# Side-chain chemistry of a nanobody against a fungal CFEM protein

A helical surface that mixes aliphatic side chains with acids and amides poses a double problem. Covering its hydrocarbon is favorable, but every polar group buried along the way loses water and needs a new partner. The surface considered here belongs to a CFEM domain-containing protein from Sordariaceae, and the binder is a 123-residue nanobody.

Target sequence: MKSLLTLLTLAAGLVAAQDLSEIPACAQPCIVDAVSSATTCSLSDYKCWCTAENEPAIVQAGTACVVANCGTDVAVNEVLPAVETFCEEVNAS

Starting nanobody: EVQLVESGGGLVQPGGSLRLSCAASGFSFRFFNMYWVRQAPGKGLEWVSEISAFDGETKYADSVEGRFTISRDNAKNTLYLQMNSLRPEDTAVYYCAKILLPFGGLDGGNFSRGQGTLVTVSS

Predicted starting complex, target first:
């Protein structure tokens, strides 16, 4: 969105922007920390997060934090499905 | 709702084979370590086998190693147990089980399990 917009709308970037907003807010810091600790991905590279190798590693690394911040029920029934949906969308784009 | 439905049990002679299936629904199957446990008549639950969600690593109780093979199909949300060289001691109700938290995040030993499938090994 920023300085690059002079070129051209970069409409694809504006339209295809992904973020963590679909994931419950209590889990979002846990996921960011898990990416940093369990992978070599940059924090802006969602395709890297959602590879077959990295997604499970992130889930494994982040579960204790998500449970502490969100509670077990939310972690299993809301956060985990939301992560799956997030990565499905990332991998489809 | 978490559902685990075991099938494939039956009567088999010693030395025979059976393949058990467990259909899973209501949770993100691919992130959970999965287990087979069994209960022989009049006895408590015995851990039989485990398969890791992380890397697919398998583990077995000494009594079944080399004869049983656990596997999973994440695309079909299904867990399997191939049982070969069956013995009368393998007679039990077999349950598939999932741990409460993703991967090895066990919380107080809590498991969800299905209704079980009966395996009888007898001449």
């Amino acid at each position: 969105m920023k300085s690059l917009l002079t070129l051209l709308t970069l409409a694809a970037g504006l339209v295809a922007a992904q973020d963590l907003s679909e994931i419950p807010a209590c889990a979002q810091p846990c996921i960011v920390d898990a990416v940093s600790s369990a992978t070599t991905c940059s924090l802006s590279d969602y395709k890297c997060w959602c590879t077959a190798e990295n997604e499970p590693a992130i889930v494994q690394a982040g579960t204790a934090c998500v449970v502490a911040n969100c509670g077990t029920d939310v972690a299993v029934n809301e956060v985990l499905p939301a992560v799956e949906t997030f990565c499905e969308e990332v991998n489809a784009s | 709702e978490v559902q685990l439905v075991e099938s494939g049990g039956g009567l088999v002679q010693p030395g025979g084979s059976l393949r058990l299936s467990c259909a899973a629904s209501g949770f993100s199957f691919r992130f959970f370590n999965m287990y087979w446990v069994r209960q022989a008549p009049g006895k408590g639950l015995e851990w039989v086998s485990e398969i890791s969600a992380f890397d697919g690593e398998t583990k077995y109780a000494d009594s079944v190693e080399g004869r049983f093979t656990i596997s999973r199909d994440n695309a079909k949300n299904t867990l399997y147990l191939q049982m070969n060289s069956l013995r009368p001691e393998d007679t039990a109700v077999y349950y598939c089980a999932k741990i409460l938290l993703p991967f090895g995040g066990l919380d107080g030993g809590n498991f969800s399990r299905g209704q079980g499938t009966l395996v009888t090994v007898s001449s």

All structures and binding effects described here come from computation, not from measurement. Residues are numbered sequentially along each chain, not by an antibody convention. Each variant makes one or more swaps in the binding loops (CDR1 to CDR3) of the incumbent, the best design so far, and is compared with it. The first incumbent is the starting nanobody, which cannot be placed reliably on the target.

## 1. S28W/R30Y/D107Y

S28W/R30Y/D107Y is a predicted loss for binding. Aromatic rings replace a serine and an arginine in CDR1 and an aspartate in CDR3. Such rings offer broad surfaces for burial, but the binder still has no dependable orientation, so no contact explains the loss.

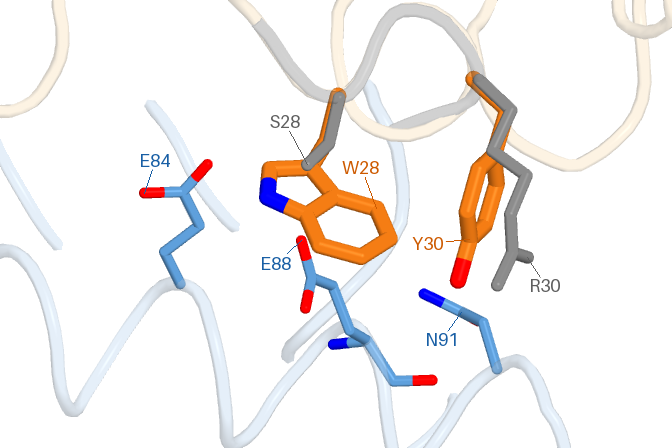
S28W and R30Y near target Glu84, Glu88 and Asn91, with the old binder laid onto the new pose, old side chains gray, new ones orange and target residues blue. Each close-up shows one of several predicted models, with close polar atoms joined by dashes; the text counts only contacts that most of the models share.

## 2. F103W

F103W is expected to destabilize the complex. The swap enlarges an aromatic side chain in CDR3 and adds a hydrogen-bond donor. Placement is uncertain with either ring, leaving the cause open.

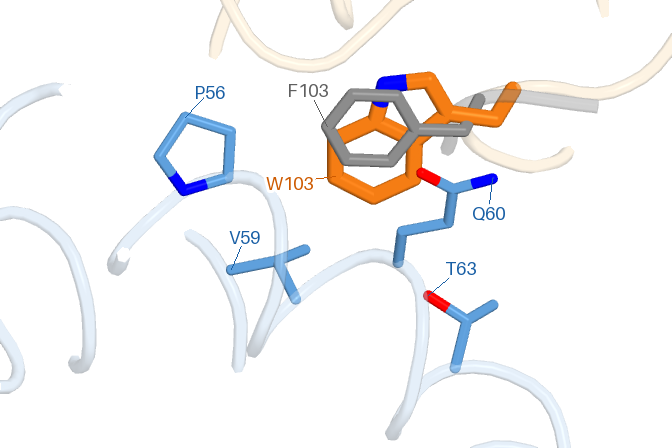
F103W beside target Pro56, Val59, Gln60 and Thr63.

## 3. F31Y/P102F/G105P

The prediction places F31Y/P102F/G105P below the incumbent. CDR1 gains a hydroxyl, while CDR3 loses one proline and acquires another in place of a flexible glycine. Moving a backbone constraint may reshape the loop, but the modelled complex is too uncertain to show whether that matters.

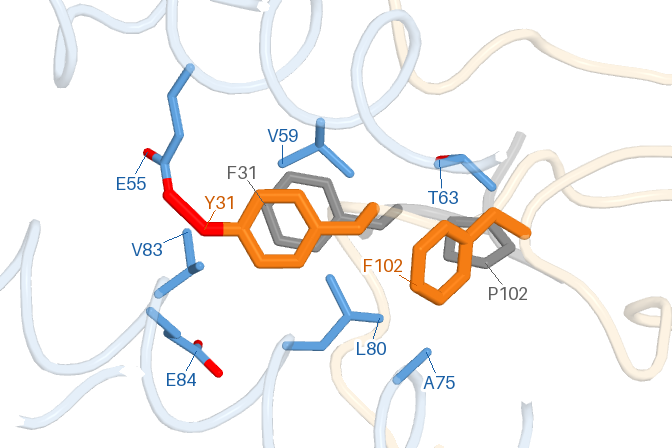
F31Y and P102F among target residues including Glu55, Val59, Leu80 and Val83.

## 4. F29I/P102F/L106P

F29I/P102F/L106P is predicted to be affinity-reducing. A branched aliphatic side chain replaces a ring in CDR1, and the CDR3 proline again moves along the loop. This rearrangement of nonpolar groups yields no settled binding mode, and the three effects cannot be separated.

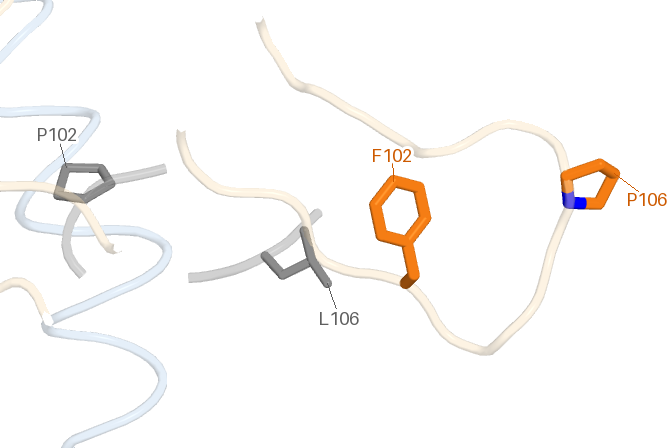
P102F and L106P, with the old binder laid onto the new pose and no target residue close enough to draw.

## 5. P102F/F103D/F111Y

Against the incumbent, P102F/F103D/F111Y is computed to bind worse. Within CDR3, a phenyl ring effectively moves back one position, an acid takes its former place, and residue 111 gains a hydroxyl. With the interface unresolved, the result speaks only to the combination.

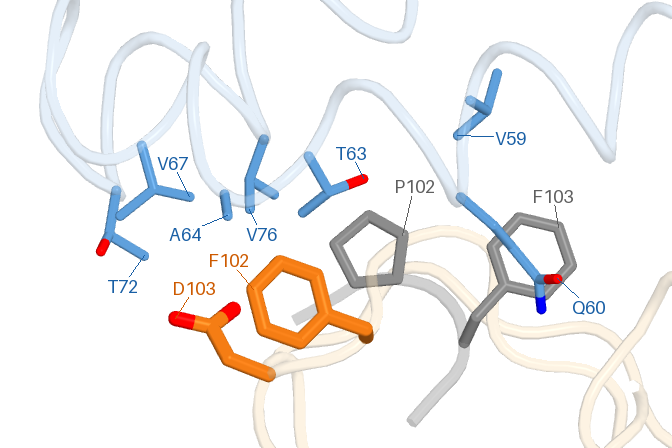
P102F and F103D near target residues including Val59, Gln60, Thr63 and Val67.

## 6. R30N/F31N/F103I

Given R30N/F31N/F103I, predicted binding drops. Small amides replace a positive charge and a ring in CDR1, while position 103 stays hydrophobic but loses its aromaticity. No trustworthy contacts are available to account for the drop.

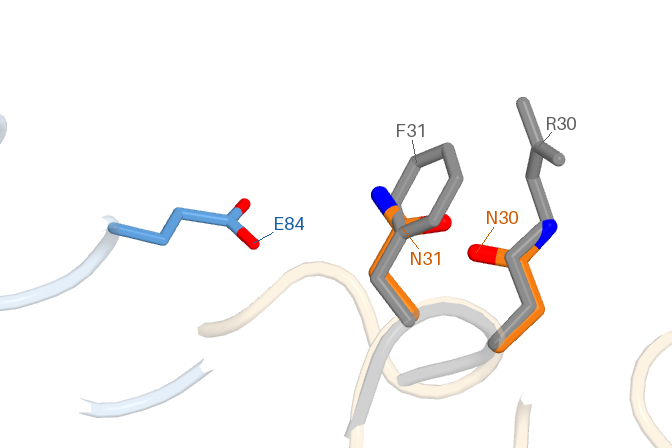
F31N and R30N with target Glu84, the old binder laid onto the new pose.

## 7. S28Y/L100N/F103Y

S28Y/L100N/F103Y is a modelled loss for binding. CDR1 grows bulkier and CDR3 more polar, yet the nanobody's position remains undefined. The starting design stays the incumbent, and none of the aromatic additions so far has produced a better one.

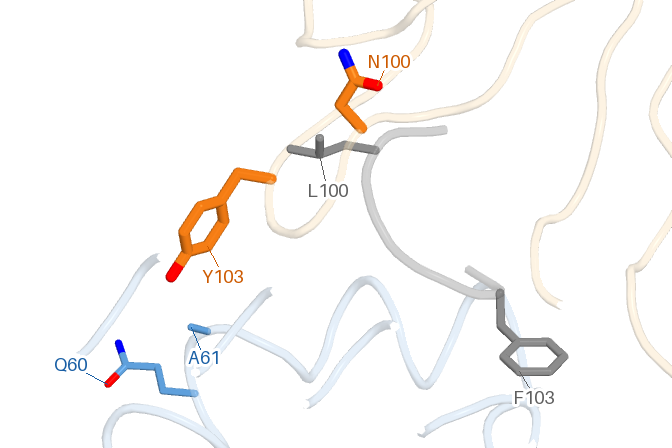
F103Y and L100N with target Gln60 and Ala61, the old binder laid onto the new pose.

## 8. F54S/E57S/F103D

F54S/E57S/F103D is predicted to stabilize the complex greatly, and all three swaps are carried forward. A well-defined interface appears for the first time. In CDR2, Ser54 rests against target Ala57 and Gln60, while the binder's Ser57 makes no lasting contact. In CDR3, Asp103 lies against target Thr63.

Removing two large rings may let the loops approach this helix closely. The comparison cannot apportion credit, however, and F103D brought no rescue alongside different swaps in variant 5.

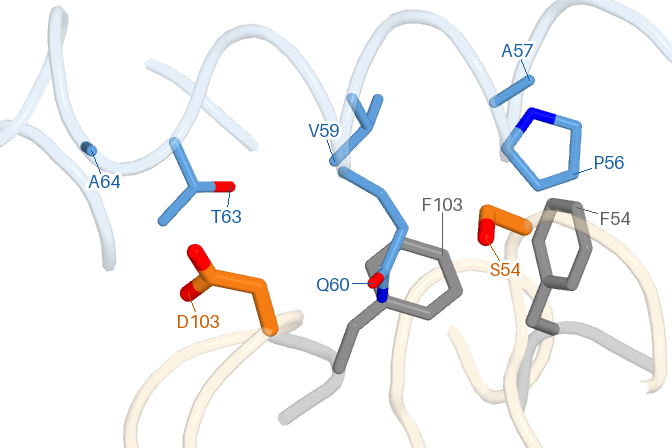
F103D and F54S along target residues including Ala57, Gln60 and Thr63.

## 9. S28T

The prediction puts S28T far above the incumbent, and the swap is kept. Ser28 in CDR1 already hydrogen-bonds to target Glu84. Threonine preserves that bond and also packs against the glutamate, while the binder's Arg30 loses its salt bridge to the same residue. The added methyl group plausibly buries more surface and steadies the hydroxyl, although the visible change is modest for so large a gain.

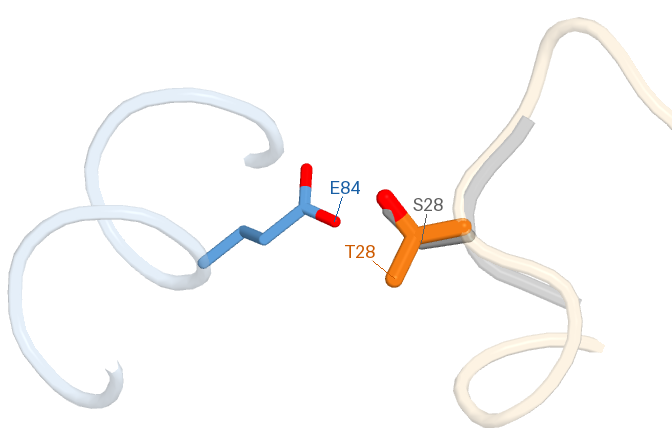
S28T beside target Glu84.

## 10. T28G/N33T/S54E

T28G/N33T/S54E is classed as strongly affinity-reducing in the prediction, and the defined binding mode disappears. Glycine removes the side chain that bonds to target Glu84, and threonine replaces an asparagine that only grazes target Gln60. Glutamate puts a longer, charged group where Ser54 fits against target Ala57 and Gln60. Either the lost bond or an extra acid near an acidic target could contribute.

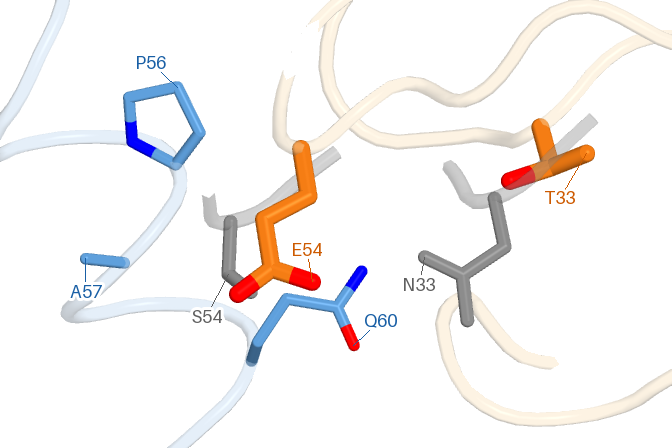
S54E and N33T near target Pro56, Ala57 and Gln60.

## 11. R30K/F32I/N33R

Relative to the incumbent, R30K/F32I/N33R is expected to bind far worse. Before these CDR1 swaps, Arg30 forms a salt bridge with target Glu55, Phe32 covers target Leu80, and Asn33 brushes target Gln60. Afterwards the binder cannot be placed reliably. Lysine keeps the charge but lacks arginine's forked donor group, isoleucine lacks the flat ring, and Arg33 may crowd the interface. Added positive charge is evidently no guarantee against an acidic surface.

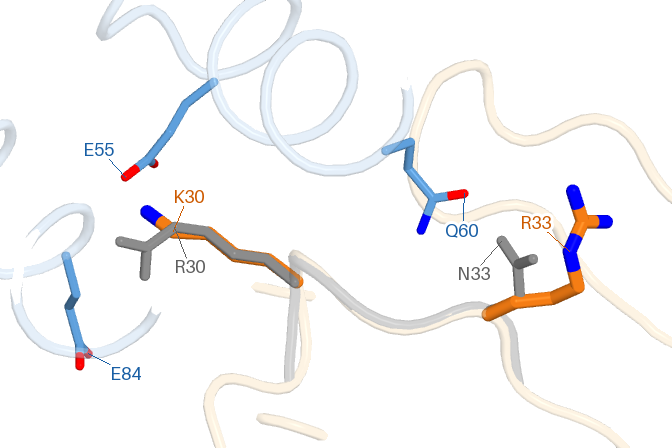
N33R and R30K laid onto the earlier design's pose, with target Glu55, Gln60 and Glu84.

## 12. G109D

With G109D, computed binding drops sharply. Gly109 in CDR3 has no persistent target contact, whereas the new aspartate lies near target Asp73. The binder's Pro102 also loses its packing against target Val59 and Leu80 and its backbone hydrogen bond to target Gln60.

New contacts fail to compensate: Asn33 bonds to target Gln60, and Leu100 and Leu101 meet target Thr63 and Ala64, respectively. Repulsion between the acids, or the loss of glycine's flexibility, may shift the whole loop.

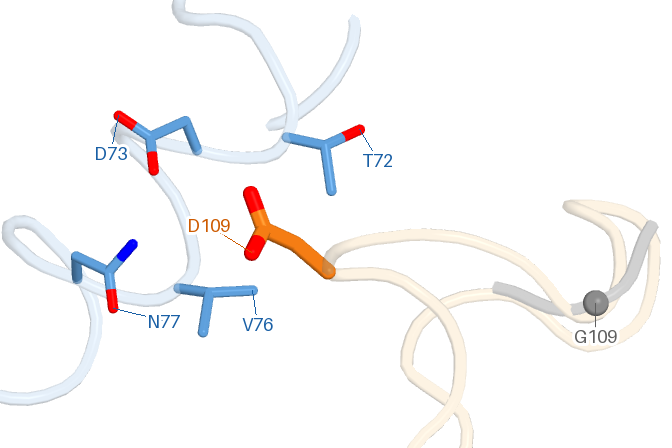
G109D with target Thr72, Asp73, Val76 and Asn77, the old binder laid onto the new pose.

## 13. P102E

P102E is a large predicted loss for binding. Pro102 in CDR3 sits against target Val59 and Leu80 while its backbone bonds to target Gln60; with glutamate, no clear binding mode survives. A carboxylate is costly to bury among aliphatic groups, and losing the ring probably also loosens the backbone that makes the bond.

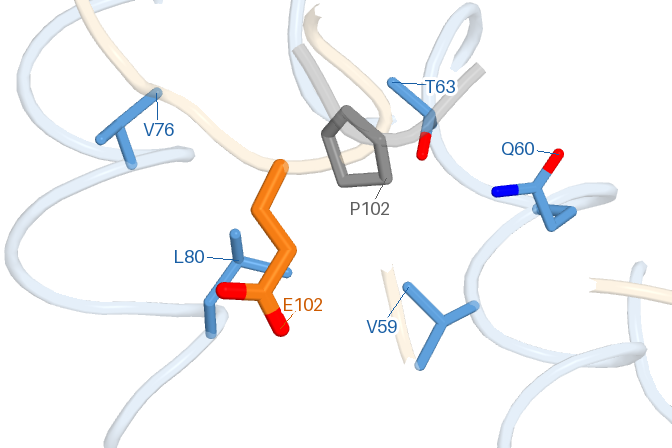
P102E laid onto the earlier design's pose, with target Val59, Gln60, Thr63, Val76 and Leu80.

## 14. I99T

I99T stabilizes the modelled complex and joins the incumbent. At the base of CDR3, threonine keeps isoleucine's branching in a smaller, more polar side chain. Neither residue touches the target consistently, so direct contacts do not explain the gain. An effect on the loop's shape is possible.

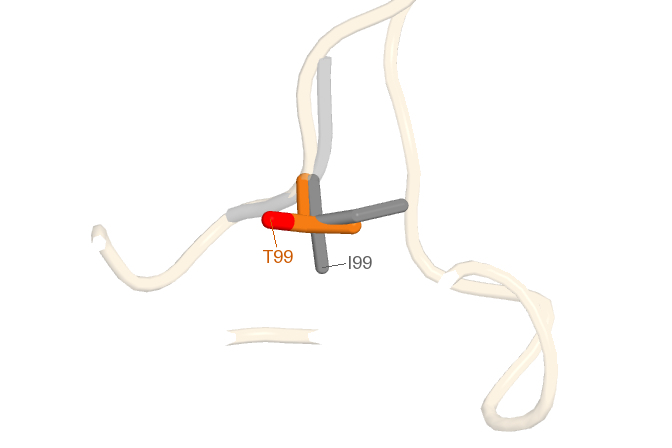
I99T, with no target residue close enough to draw.

## 15. T28H/N33H/A53Q

Predicted binding places T28H/N33H/A53Q far below the incumbent. In the incumbent, Thr28 hydrogen-bonds to target Glu84 and Asn33 to target Gln60, which also touches Ala53 of CDR2. All three replacements are larger, and the binder's orientation becomes uncertain. Each can form hydrogen bonds, so size and geometry seem the likelier difficulty, though no single swap is isolated.

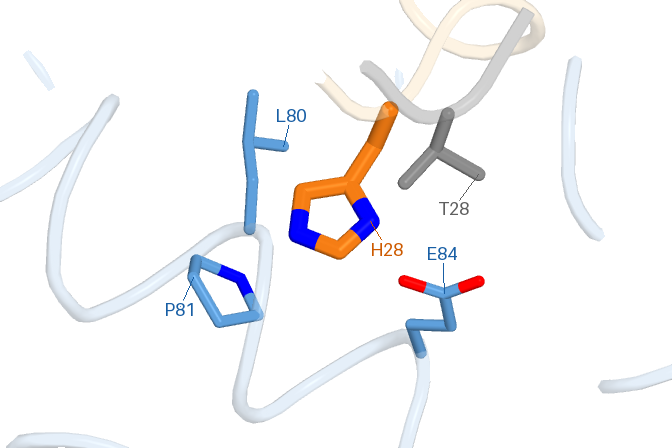
T28H near target Leu80, Pro81 and Glu84.

## 16. D103F

D103F is computed to be strongly affinity-reducing. Asp103 touches target Thr63, whereas the restored phenylalanine lies across target Pro56, Val59 and Gln60. Meanwhile Phe31 in CDR1 gains contact with target Pro56 but loses its backbone bond to target Gln60 and its packing against target Val83 and Glu84.

The ring at 103 thus appears to win local contact by unseating another loop. This single reversion supports a real contribution from F103D in variant 8.

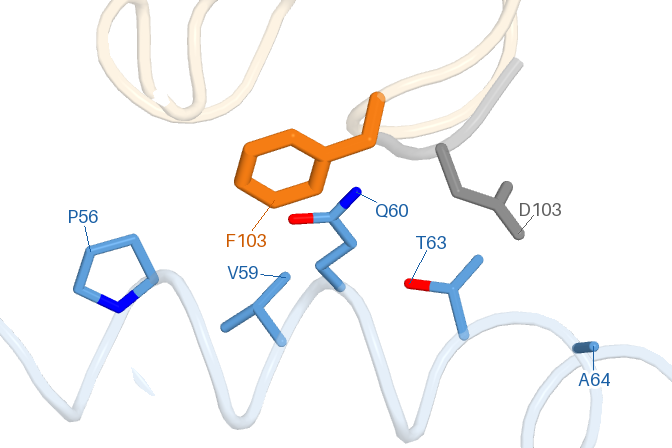
D103F beside target Pro56, Val59, Gln60, Thr63 and Ala64.

## 17. N33G/S54F/D103F

Compared with the incumbent, N33G/S54F/D103F has far worse predicted binding, and the interface loses definition. Glycine removes the amide that bonds to target Gln60, while both original rings return where smaller residues meet target Ala57, Gln60 and Thr63. Crowding is a reasonable reading, but D103F alone is already very costly, so the roles of the other swaps remain unknown.

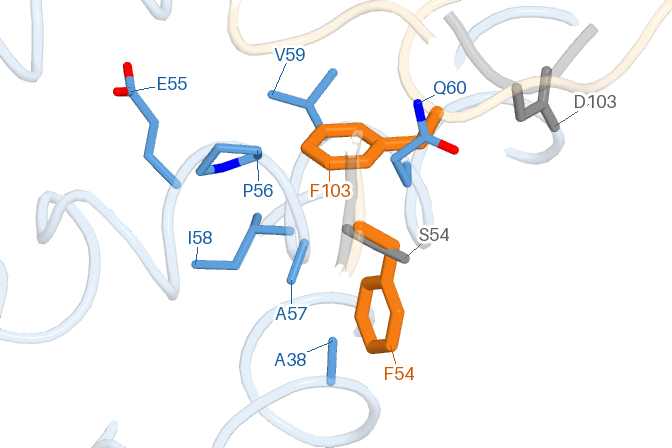
S54F and D103F laid onto the earlier design's pose, with target residues including Pro56, Ala57, Val59 and Gln60.

## 18. F31H

Given F31H, modelled binding falls steeply. Phe31 in CDR1 spans target Glu55 and Val59 on one side and target Leu80, Val83 and Glu84 on the other. Histidine keeps the first pair and the backbone bond to target Gln60, and adds a hydrogen bond to Glu55, but loses the second group entirely. The new polar bond apparently cannot repay the packing supplied by the larger, nonpolar ring.

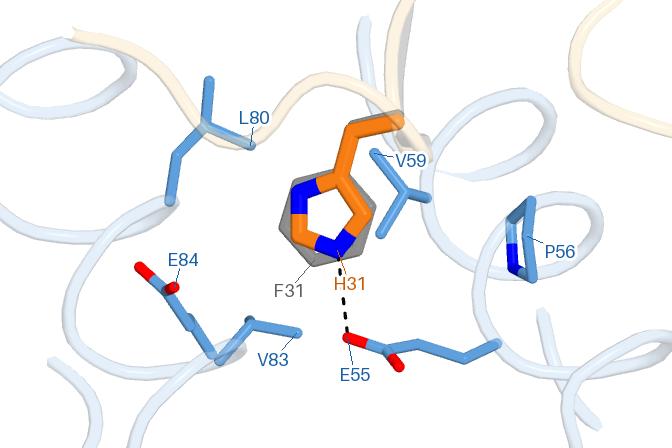
F31H among target Glu55, Pro56, Val59, Leu80, Val83 and Glu84.

## 19. A53V

A53V is a predicted loss for binding. Valine in CDR2 retains alanine's contact with target Gln60 and also reaches target Pro56. However, the binder's Ser54 parts from Gln60, and its Phe31 from target Val83. The two extra methyl groups may act as a wedge that lifts other residues off the surface.

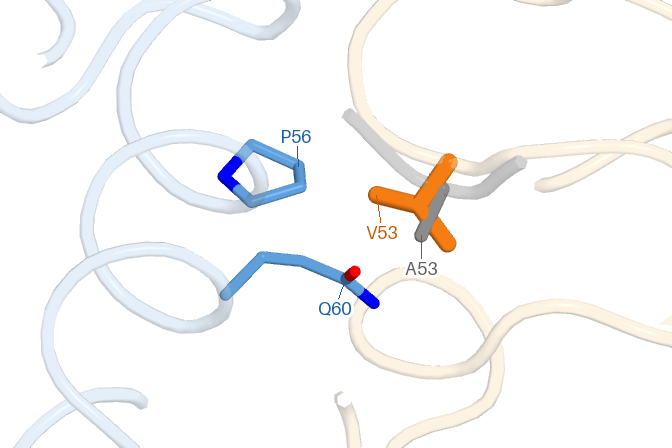
A53V beside target Pro56 and Gln60.

## The resulting design and what the site favors

The best design overall is variant 14, which carries S28T/F54S/E57S/I99T/F103D. It has a confidently modelled interface and is predicted to bind far better than the starting nanobody.

Final sequence: EVQLVESGGGLVQPGGSLRLSCAASGFTFRFFNMYWVRQAPGKGLEWVSEISASDGSTKYADSVEGRFTISRDNAKNTLYLQMNSLRPEDTAVYYCAKTLLPDGGLDGGNFSRGQGTLVTVSS

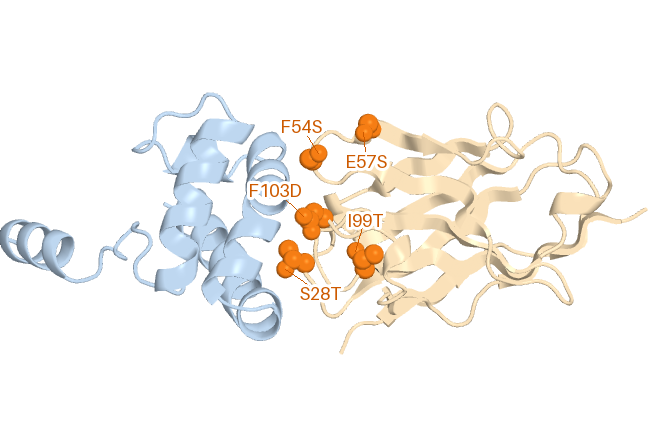
The whole final complex, with the target pale blue, the binder pale orange and side chains that differ from the start as orange spheres.

The predictions favor a nonpolar center, with a phenyl ring at binder position 31 and proline at 102, both covering target Val59 and Leu80. The binder's Phe32 adds to the cover on Leu80, while its Leu100 meets target Thr72 and Val76 and its Leu101 meets target Thr63 and Val67, although none of these three is tested alone.

Around that center they favor well-placed polar partners. Target Gln60 hydrogen-bonds to the binder's Asn33 and to the backbones of its Phe31 and Pro102. Binder Thr28 engages target Glu84, and binder Arg30 pairs with target Glu55. Along the helix bearing Gln60, compact binder residues fare best: alanine at 53, aspartate at 103 and, on evidence from combined swaps only, serine at 54. Threonine is preferred to isoleucine at 99 despite making no steady contact.

The predictions disfavor the polar replacements tried at 31 and 102, an acid at 109 near target Asp73, and added bulk at 53 or 103. On this surface, a new contact is unlikely to help if it disturbs the seating of the binder's Phe31 or Pro102.